# Reading a minibinder interface on methylmalonyl-CoA mutase

Methylmalonyl-CoA mutase is a vitamin B12-dependent enzyme that converts methylmalonyl-CoA to succinyl-CoA. Here it is the target of a 66-residue minibinder.

Target sequence: MSDNNLNKIRVLIAKPGLDGHDRGAKVVARALRDAGFEVIYTGLRQTPEMIVESAIQEDVDAIGLSLLSGAHMTIFPRVRKLMDENGLEDVILFGGGIISESDAKILKEQYGVAGVFGPGTLMSTIIDFLKDELRKRGKLPPEEPAAAESTDEAKEA

Starting binder: NELDTEDQKEIKEAINLPGRYPMGPLFKRIYEKNKSKFESSYDFLKWVEGFDFISDEIFDEIMDSL

Predicted structure:
């Protein structure tokens, strides 16, 4: 069930680096769009500079990076730095790929990456993560009890 | 592998048929048969994305069918 307030939320999905394979990023973008988000998919081989420029131009609420292993410790820090330099401190930075637990911890603790997701992560996990982060930032109203199977949510169904 | 051998055989047979086979409806039926193994159609699609024998055009057809 779509959240009526998600259509005001813009999520940028980008595939930086040299990876030529974008099936997974397209599935994530489609899933987020069907959940109600406004999704901007930049396509392949975006530089950190291009990603942050697009985020500014589109006034996004979140940036999701789809990465191959090995590039994440270069690209996430660079995107974080550019975001901070351009006043995007409150924009959610998240992403996925084949990323070790130790690298994920560094990205979260040192570079402000709000979520790091492996290849087997359920789409519902990513969607719920975004909703939670947006609520923390005051960009979504508190969760309605419909997800808890409350009787009061039926009028939204 | 999440699919039983019957489903795998059906996919392989469809790929080898002469002419264009409607892969979207085929994969939709397979997803519906195996729905309990996947939380959503998007999770099924993430699993299908790893199939090397599926072209990007066919993958897009499958995605559009679900």

The site on the target combines a helical stretch (R23, G24, K26, V27, V28, R30, A31 and D34) with loop residues T121 and L122 and the helical M123 and S124 just beyond them.

Every structure and outcome below is a model's prediction, not a lab result. Each mutant is compared with the parent sequence, meaning the best design so far, and swaps always refer to binder residues.

## 1. F59R/D60Q

Problem: Is F59R/D60Q predicted to be a stronger binder than the parent sequence, or a weaker one?

Solution: A weaker one. In the parent's helix 4, F59 rests against target R23 and V27, while D60 forms a salt bridge with target K26. The mutant cannot be placed on the target with confidence. Adding a positive charge and removing a negative one probably suits this basic patch poorly, though neither swap can be blamed individually.

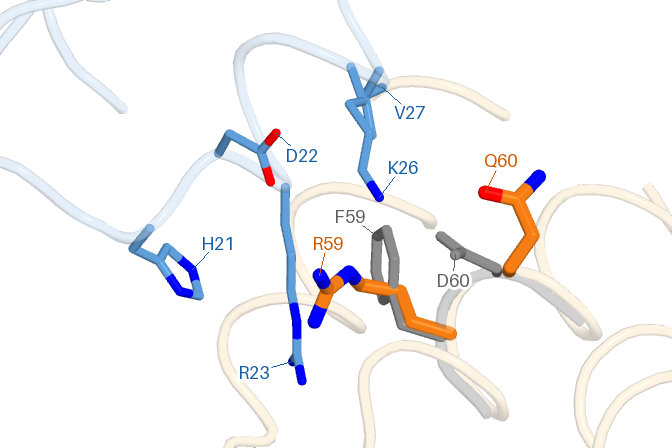
F59R/D60Q laid onto the parent's pose near target R23, K26 and V27, with old side chains in gray, new ones in orange and target residues in blue. Dashes in these pictures mark polar contacts in a single prediction; the text goes by what most predictions agree on, which may be fewer bonds.

## 2. S55T

Problem: Can the S55T mutant out-bind the parent sequence in the model?

Solution: No, it ties. Serine and threonine at this loop position both just graze target R23. Binder K46 gains a hydrogen bond to the backbone of target T121, but no clear benefit follows, so the parent stays.

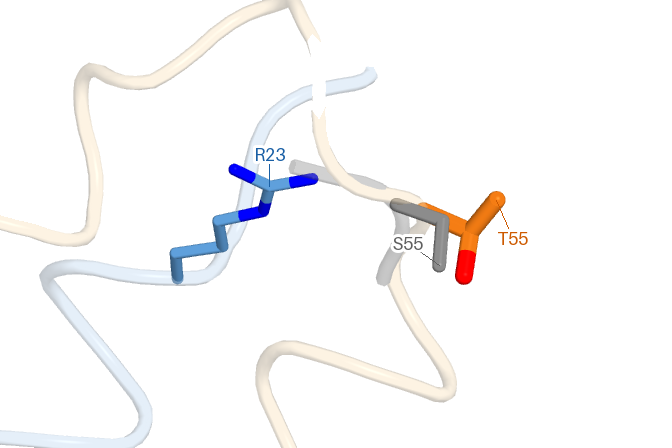
S55T beside target R23.

## 3. W47Y

Problem: Is W47Y predicted to strengthen or weaken binding?

Solution: It is predicted to strengthen it. Neither aromatic side chain at this helix 3 position makes steady contact with the target. Neighboring K46 gains a hydrogen bond to the backbone of target T121, but it also did so in the S55T tie, so the contacts leave the gain unexplained. W47Y is carried forward.

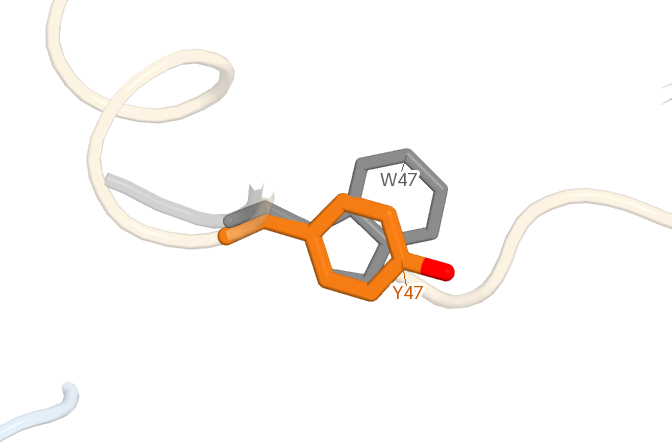
W47Y, with no target residue close enough to draw.

## 4. E49R

Problem: How does E49R change predicted affinity?

Solution: It probably lowers it. E49, in helix 3, lies against target R23, hydrogen-bonds to it through the backbone, and also bonds to the backbone of target G24. With arginine, the model finds no reliable binding arrangement. A long, positive side chain may crowd and repel R23.

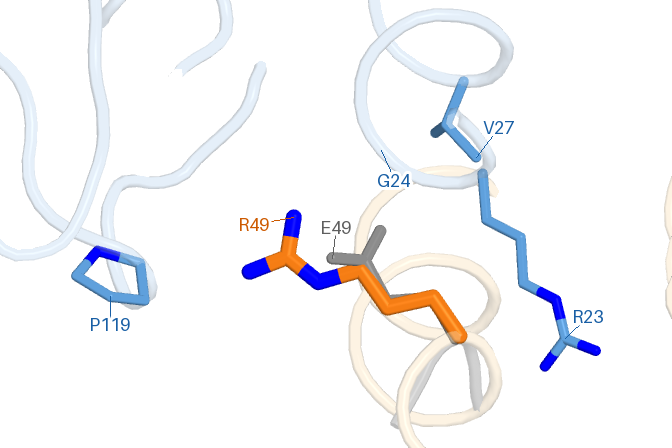
E49R near target R23, G24, V27 and P119.

## 5. E49S

Problem: Does E49S help or hurt in the model?

Solution: It helps. Serine stays against target R23, although glutamate's hydrogen bonds to R23 and G24 are not seen in this pose. Elsewhere, binder M63 gains contact with target R30. With serine ahead of glutamate and arginine behind it, a small, neutral side chain seems to fit best here. E49S joins the parent sequence.

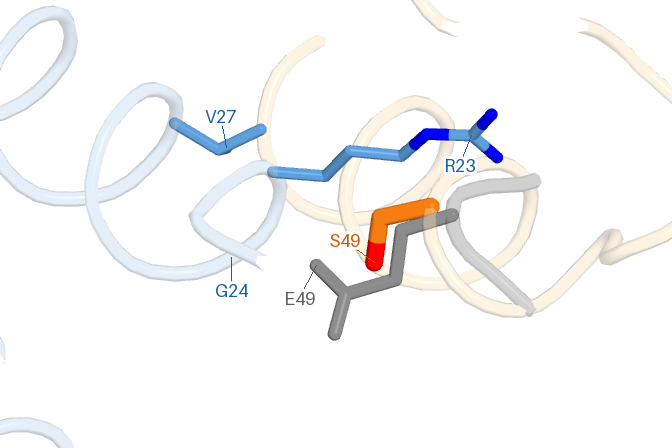
E49S near target R23, G24 and V27.

## 6. D56S

Problem: Which better describes the D56S mutant, a stronger predicted binder or a weaker one?

Solution: A weaker one. D56, in helix 4, forms a salt bridge with target R23, which serine hardly reaches. The lost charge pairing is the likely cause, since a short hydroxyl side chain is a poor substitute for a carboxylate beside arginine.

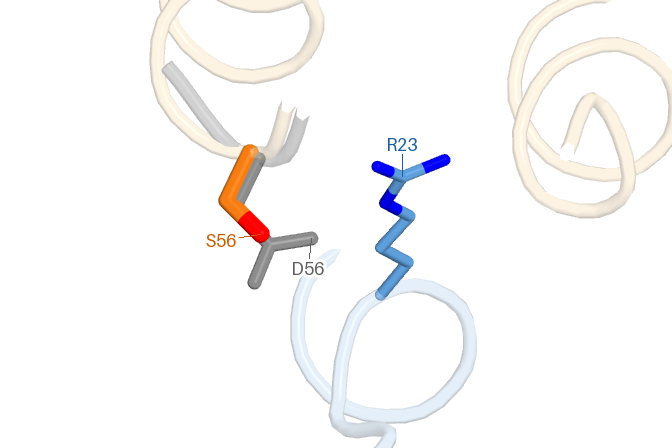
D56S beside target R23.

## 7. I54K

Problem: Is I54K expected to out-bind the parent sequence?

Solution: No, it falls short. The loop backbone at I54 hydrogen-bonds to target R23, whereas K54 has no lasting target contact. Binder S55 also loses its backbone bond to R23, F53 comes against R23, and D56 sits near the like-charged target D22. Isoleucine may hold the loop in a shape that lysine cannot maintain.

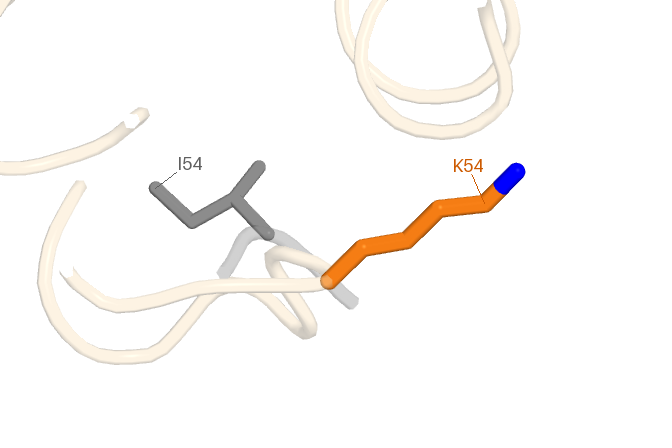
I54K, with the old binder laid onto the new pose and no target residue close enough to draw.

## 8. E39N

Problem: Should we expect E39N to strengthen or weaken binding?

Solution: The prediction is weaker binding. Loop residue E39 touches target L122 and hydrogen-bonds to target S124. Asparagine keeps the L122 contact but loses the bond, plausibly because it is shorter and uncharged.

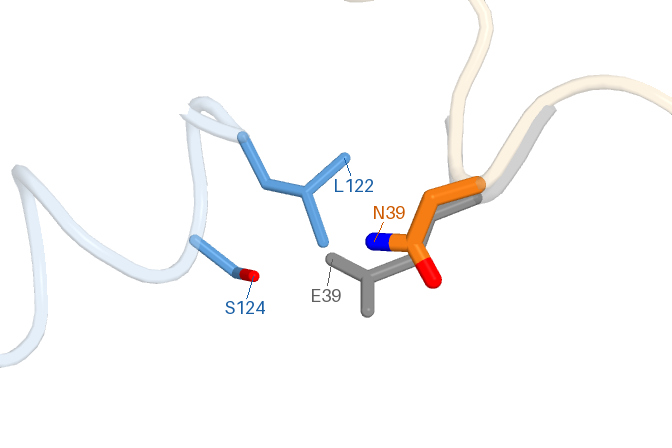
E39N near target L122 and S124.

## 9. S41K

Problem: What does S41K do to computed affinity?

Solution: It probably raises it. S41, in helix 3, has no steady target contact, and lysine puts a positive charge near target R30. That would normally be unfavorable, so the contacts do not explain the improvement. S41K is kept.

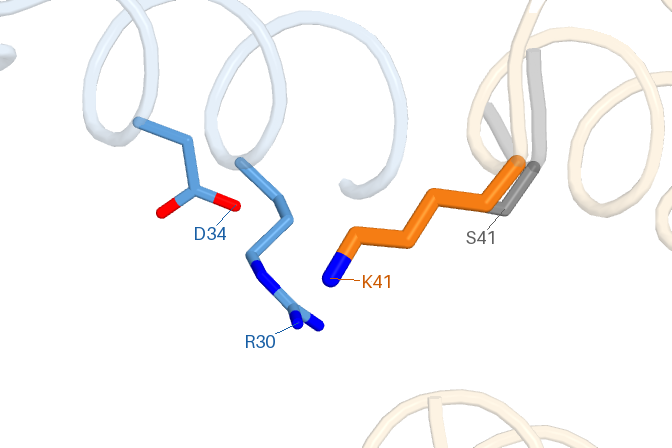
S41K near target R30 and D34.

## 10. Y42F

Problem: Is Y42F predicted to help or hurt?

Solution: It hurts. Y42, in helix 3, nestles against target R30, A31, D34 and M123 and hydrogen-bonds to D34. Phenylalanine preserves that packing but lacks the hydroxyl, and the bond disappears. This points to the hydroxyl as a useful partner for the target's carboxylate.

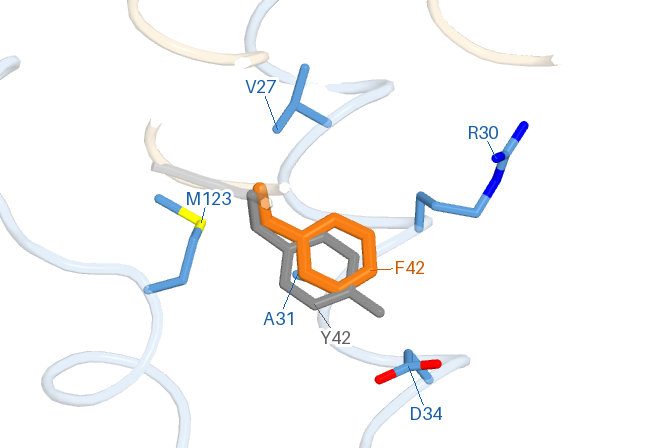
Y42F among target V27, R30, A31, D34 and M123.

## 11. S55T

Problem: On the current parent, does S55T give a stronger or a weaker predicted binder?

Solution: Neither; the two are about equivalent. Position 55 now hydrogen-bonds to target R23 through its backbone, which serine and threonine do alike. The parent keeps serine.

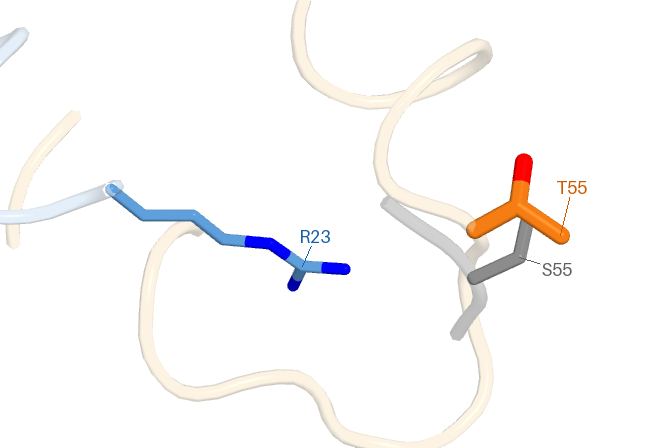
S55T next to target R23.

## 12. I15A/K46M

Problem: Can I15A/K46M beat the parent sequence on predicted binding?

Solution: Yes, it can. Position 15, in helix 1, makes no steady target contact with either side chain. In helix 3, K46 lies against target G24 and M123 and hydrogen-bonds to the backbone of target P119. Methionine gives up that bond and settles against G24 and V27.

A flexible, nonpolar side chain plausibly suits this hydrophobic surface, but neither swap is tested alone, so the credit belongs to the pair. Both are carried forward.

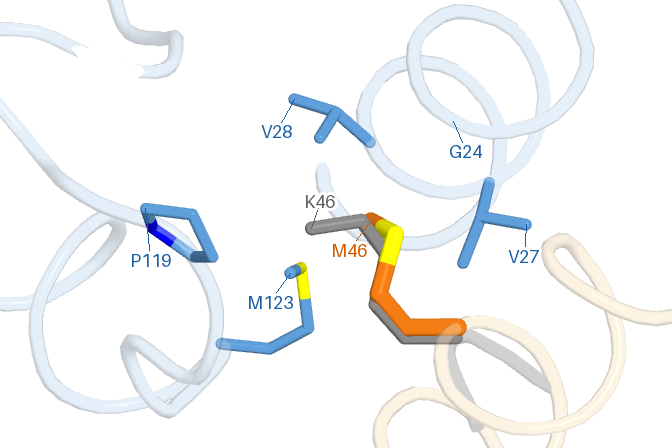
K46M among target G24, V27, V28, P119 and M123.

## 13. L17Q

Problem: Does the model have L17Q strengthening or weakening binding?

Solution: Neither; predicted binding stays about the same. This loop position has no consistent target contact as leucine or glutamine. Binder M46 picks up contact with target M123, without a clear payoff, and the swap is dropped.

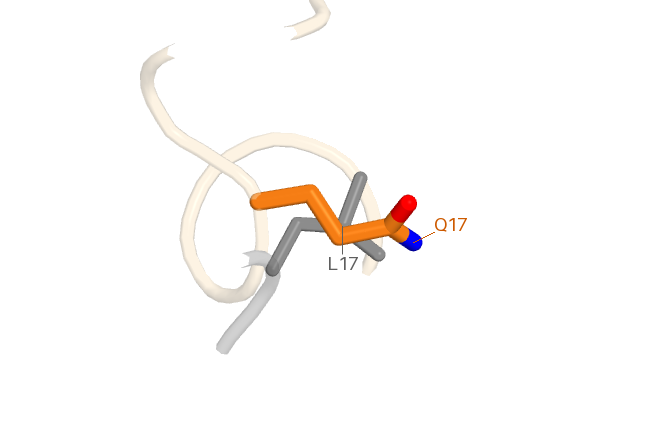
L17Q, with no target residue near enough to show.

## 14. K35R

Problem: How does K35R change modelled affinity?

Solution: It probably leaves it unchanged. The swap conserves a positive charge in helix 2, and neither side chain steadily engages the target. The parent stands.

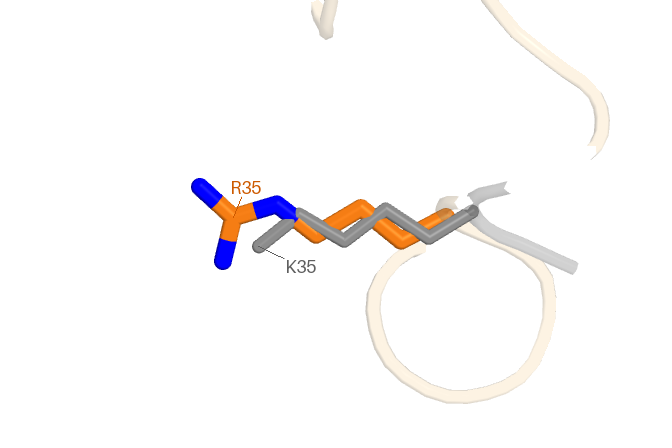
K35R, with no target residue within drawing range.

## 15. D4S/S55T

Problem: Does D4S/S55T help or hurt predicted binding?

Solution: Neither. Loop position 4 lacks steady target contact before and after, and position 55 retains its backbone bond to target R23. With those contacts unchanged, a tie is unsurprising, and neither swap is kept.

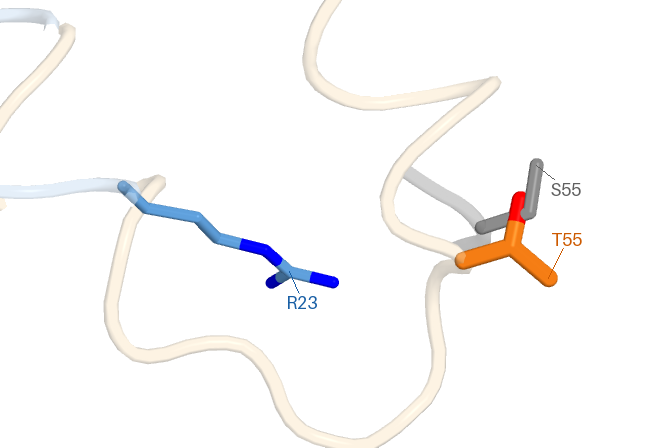
The S55T swap of this mutant, beside target R23.

## 16. S55T

Problem: With S55T alone on this parent, is the predicted binder stronger or weaker?

Solution: Neither; it is again comparable. The backbone bond to target R23 persists, and threonine's extra methyl group seems to add nothing. Serine stays.

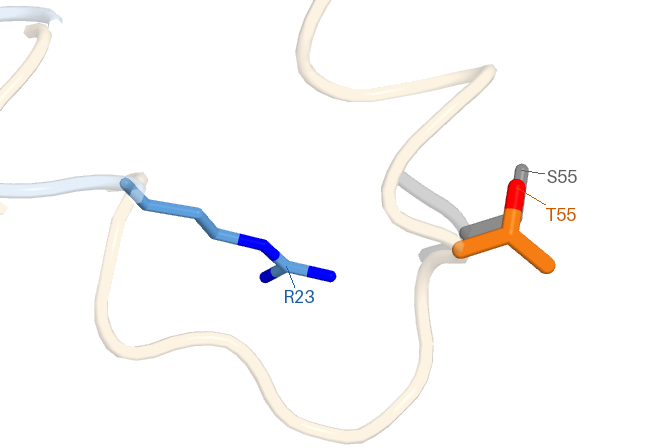
S55T alongside target R23.

## 17. D43I

Problem: Can the D43I mutant out-bind the parent sequence in the prediction?

Solution: No, it falls far short. D43, in helix 3, touches target L122 and hydrogen-bonds to the backbone of target M123. Isoleucine keeps the L122 contact but its side chain cannot form that bond, and binder E39 loses its bond to target S124 too.

A new salt bridge from binder K41 to target D34 and contact between binder Y42 and target V27 do not compensate. The likely lesson is that exposed target backbone needs a polar partner, even between hydrophobic side chains.

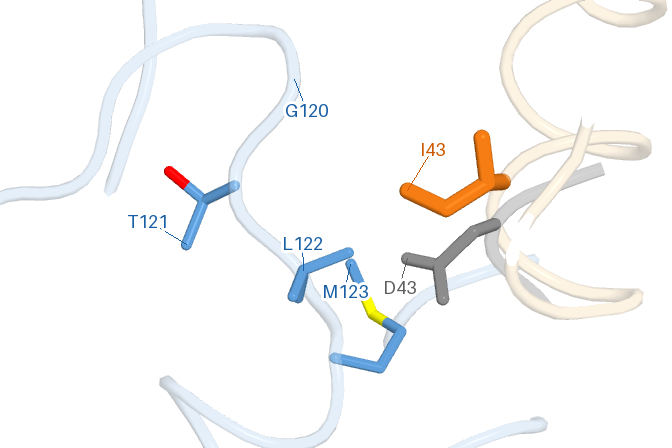
D43I near target G120, T121, L122 and M123.

## 18. S36D

Problem: Is S36D predicted to strengthen or weaken binding?

Solution: Neither; predicted binding is about level. Position 36, in helix 2, makes no sustained target contact as serine or aspartate, so the added charge apparently finds no partner there. The parent is retained.

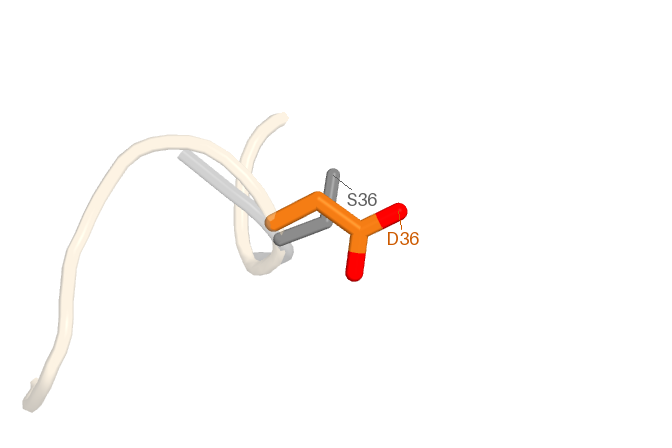
S36D, with no target residue close enough to show.

## What this target wants

The best design overall carries I15A/S41K/K46M/W47Y/E49S. It is predicted to bind far better than the starting binder, with a confidently modelled interface.

Final binder: NELDTEDQKEIKEAANLPGRYPMGPLFKRIYEKNKSKFESKYDFLMYVSGFDFISDEIFDEIMDSL

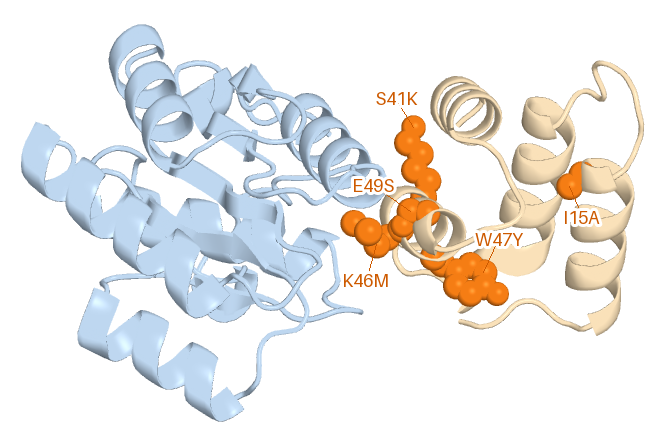
The final complex, with the target in pale blue, the binder in pale orange and side chains that differ from the start as orange spheres.

Around target R23, the predictions favor a small side chain at binder position 49, an acidic D56, and isoleucine over lysine at 54. In the final model, the backbones of binder S49, F51, I54 and S55 all hydrogen-bond to R23, while binder D60 pairs with target K26.

Over target V27, the favored surface is nonpolar, built from binder L45, M46, F59 and M63, although none is tested by a lone swap. Specific polar contacts lie beside it: binder Y42 bonds to target D34, D43 to the backbone of target M123, and E39 to target S124. The predictions also favor binder K41 and Y47, for reasons the contacts do not reveal.

They argue against new positive charge at binder positions 49 and 54, against the F59R/D60Q pair, and against removing the hydrogen-bonding or charge-pairing groups of E39, Y42 and D56. Above all, they favor keeping aspartate at 43 over a hydrophobic isoleucine.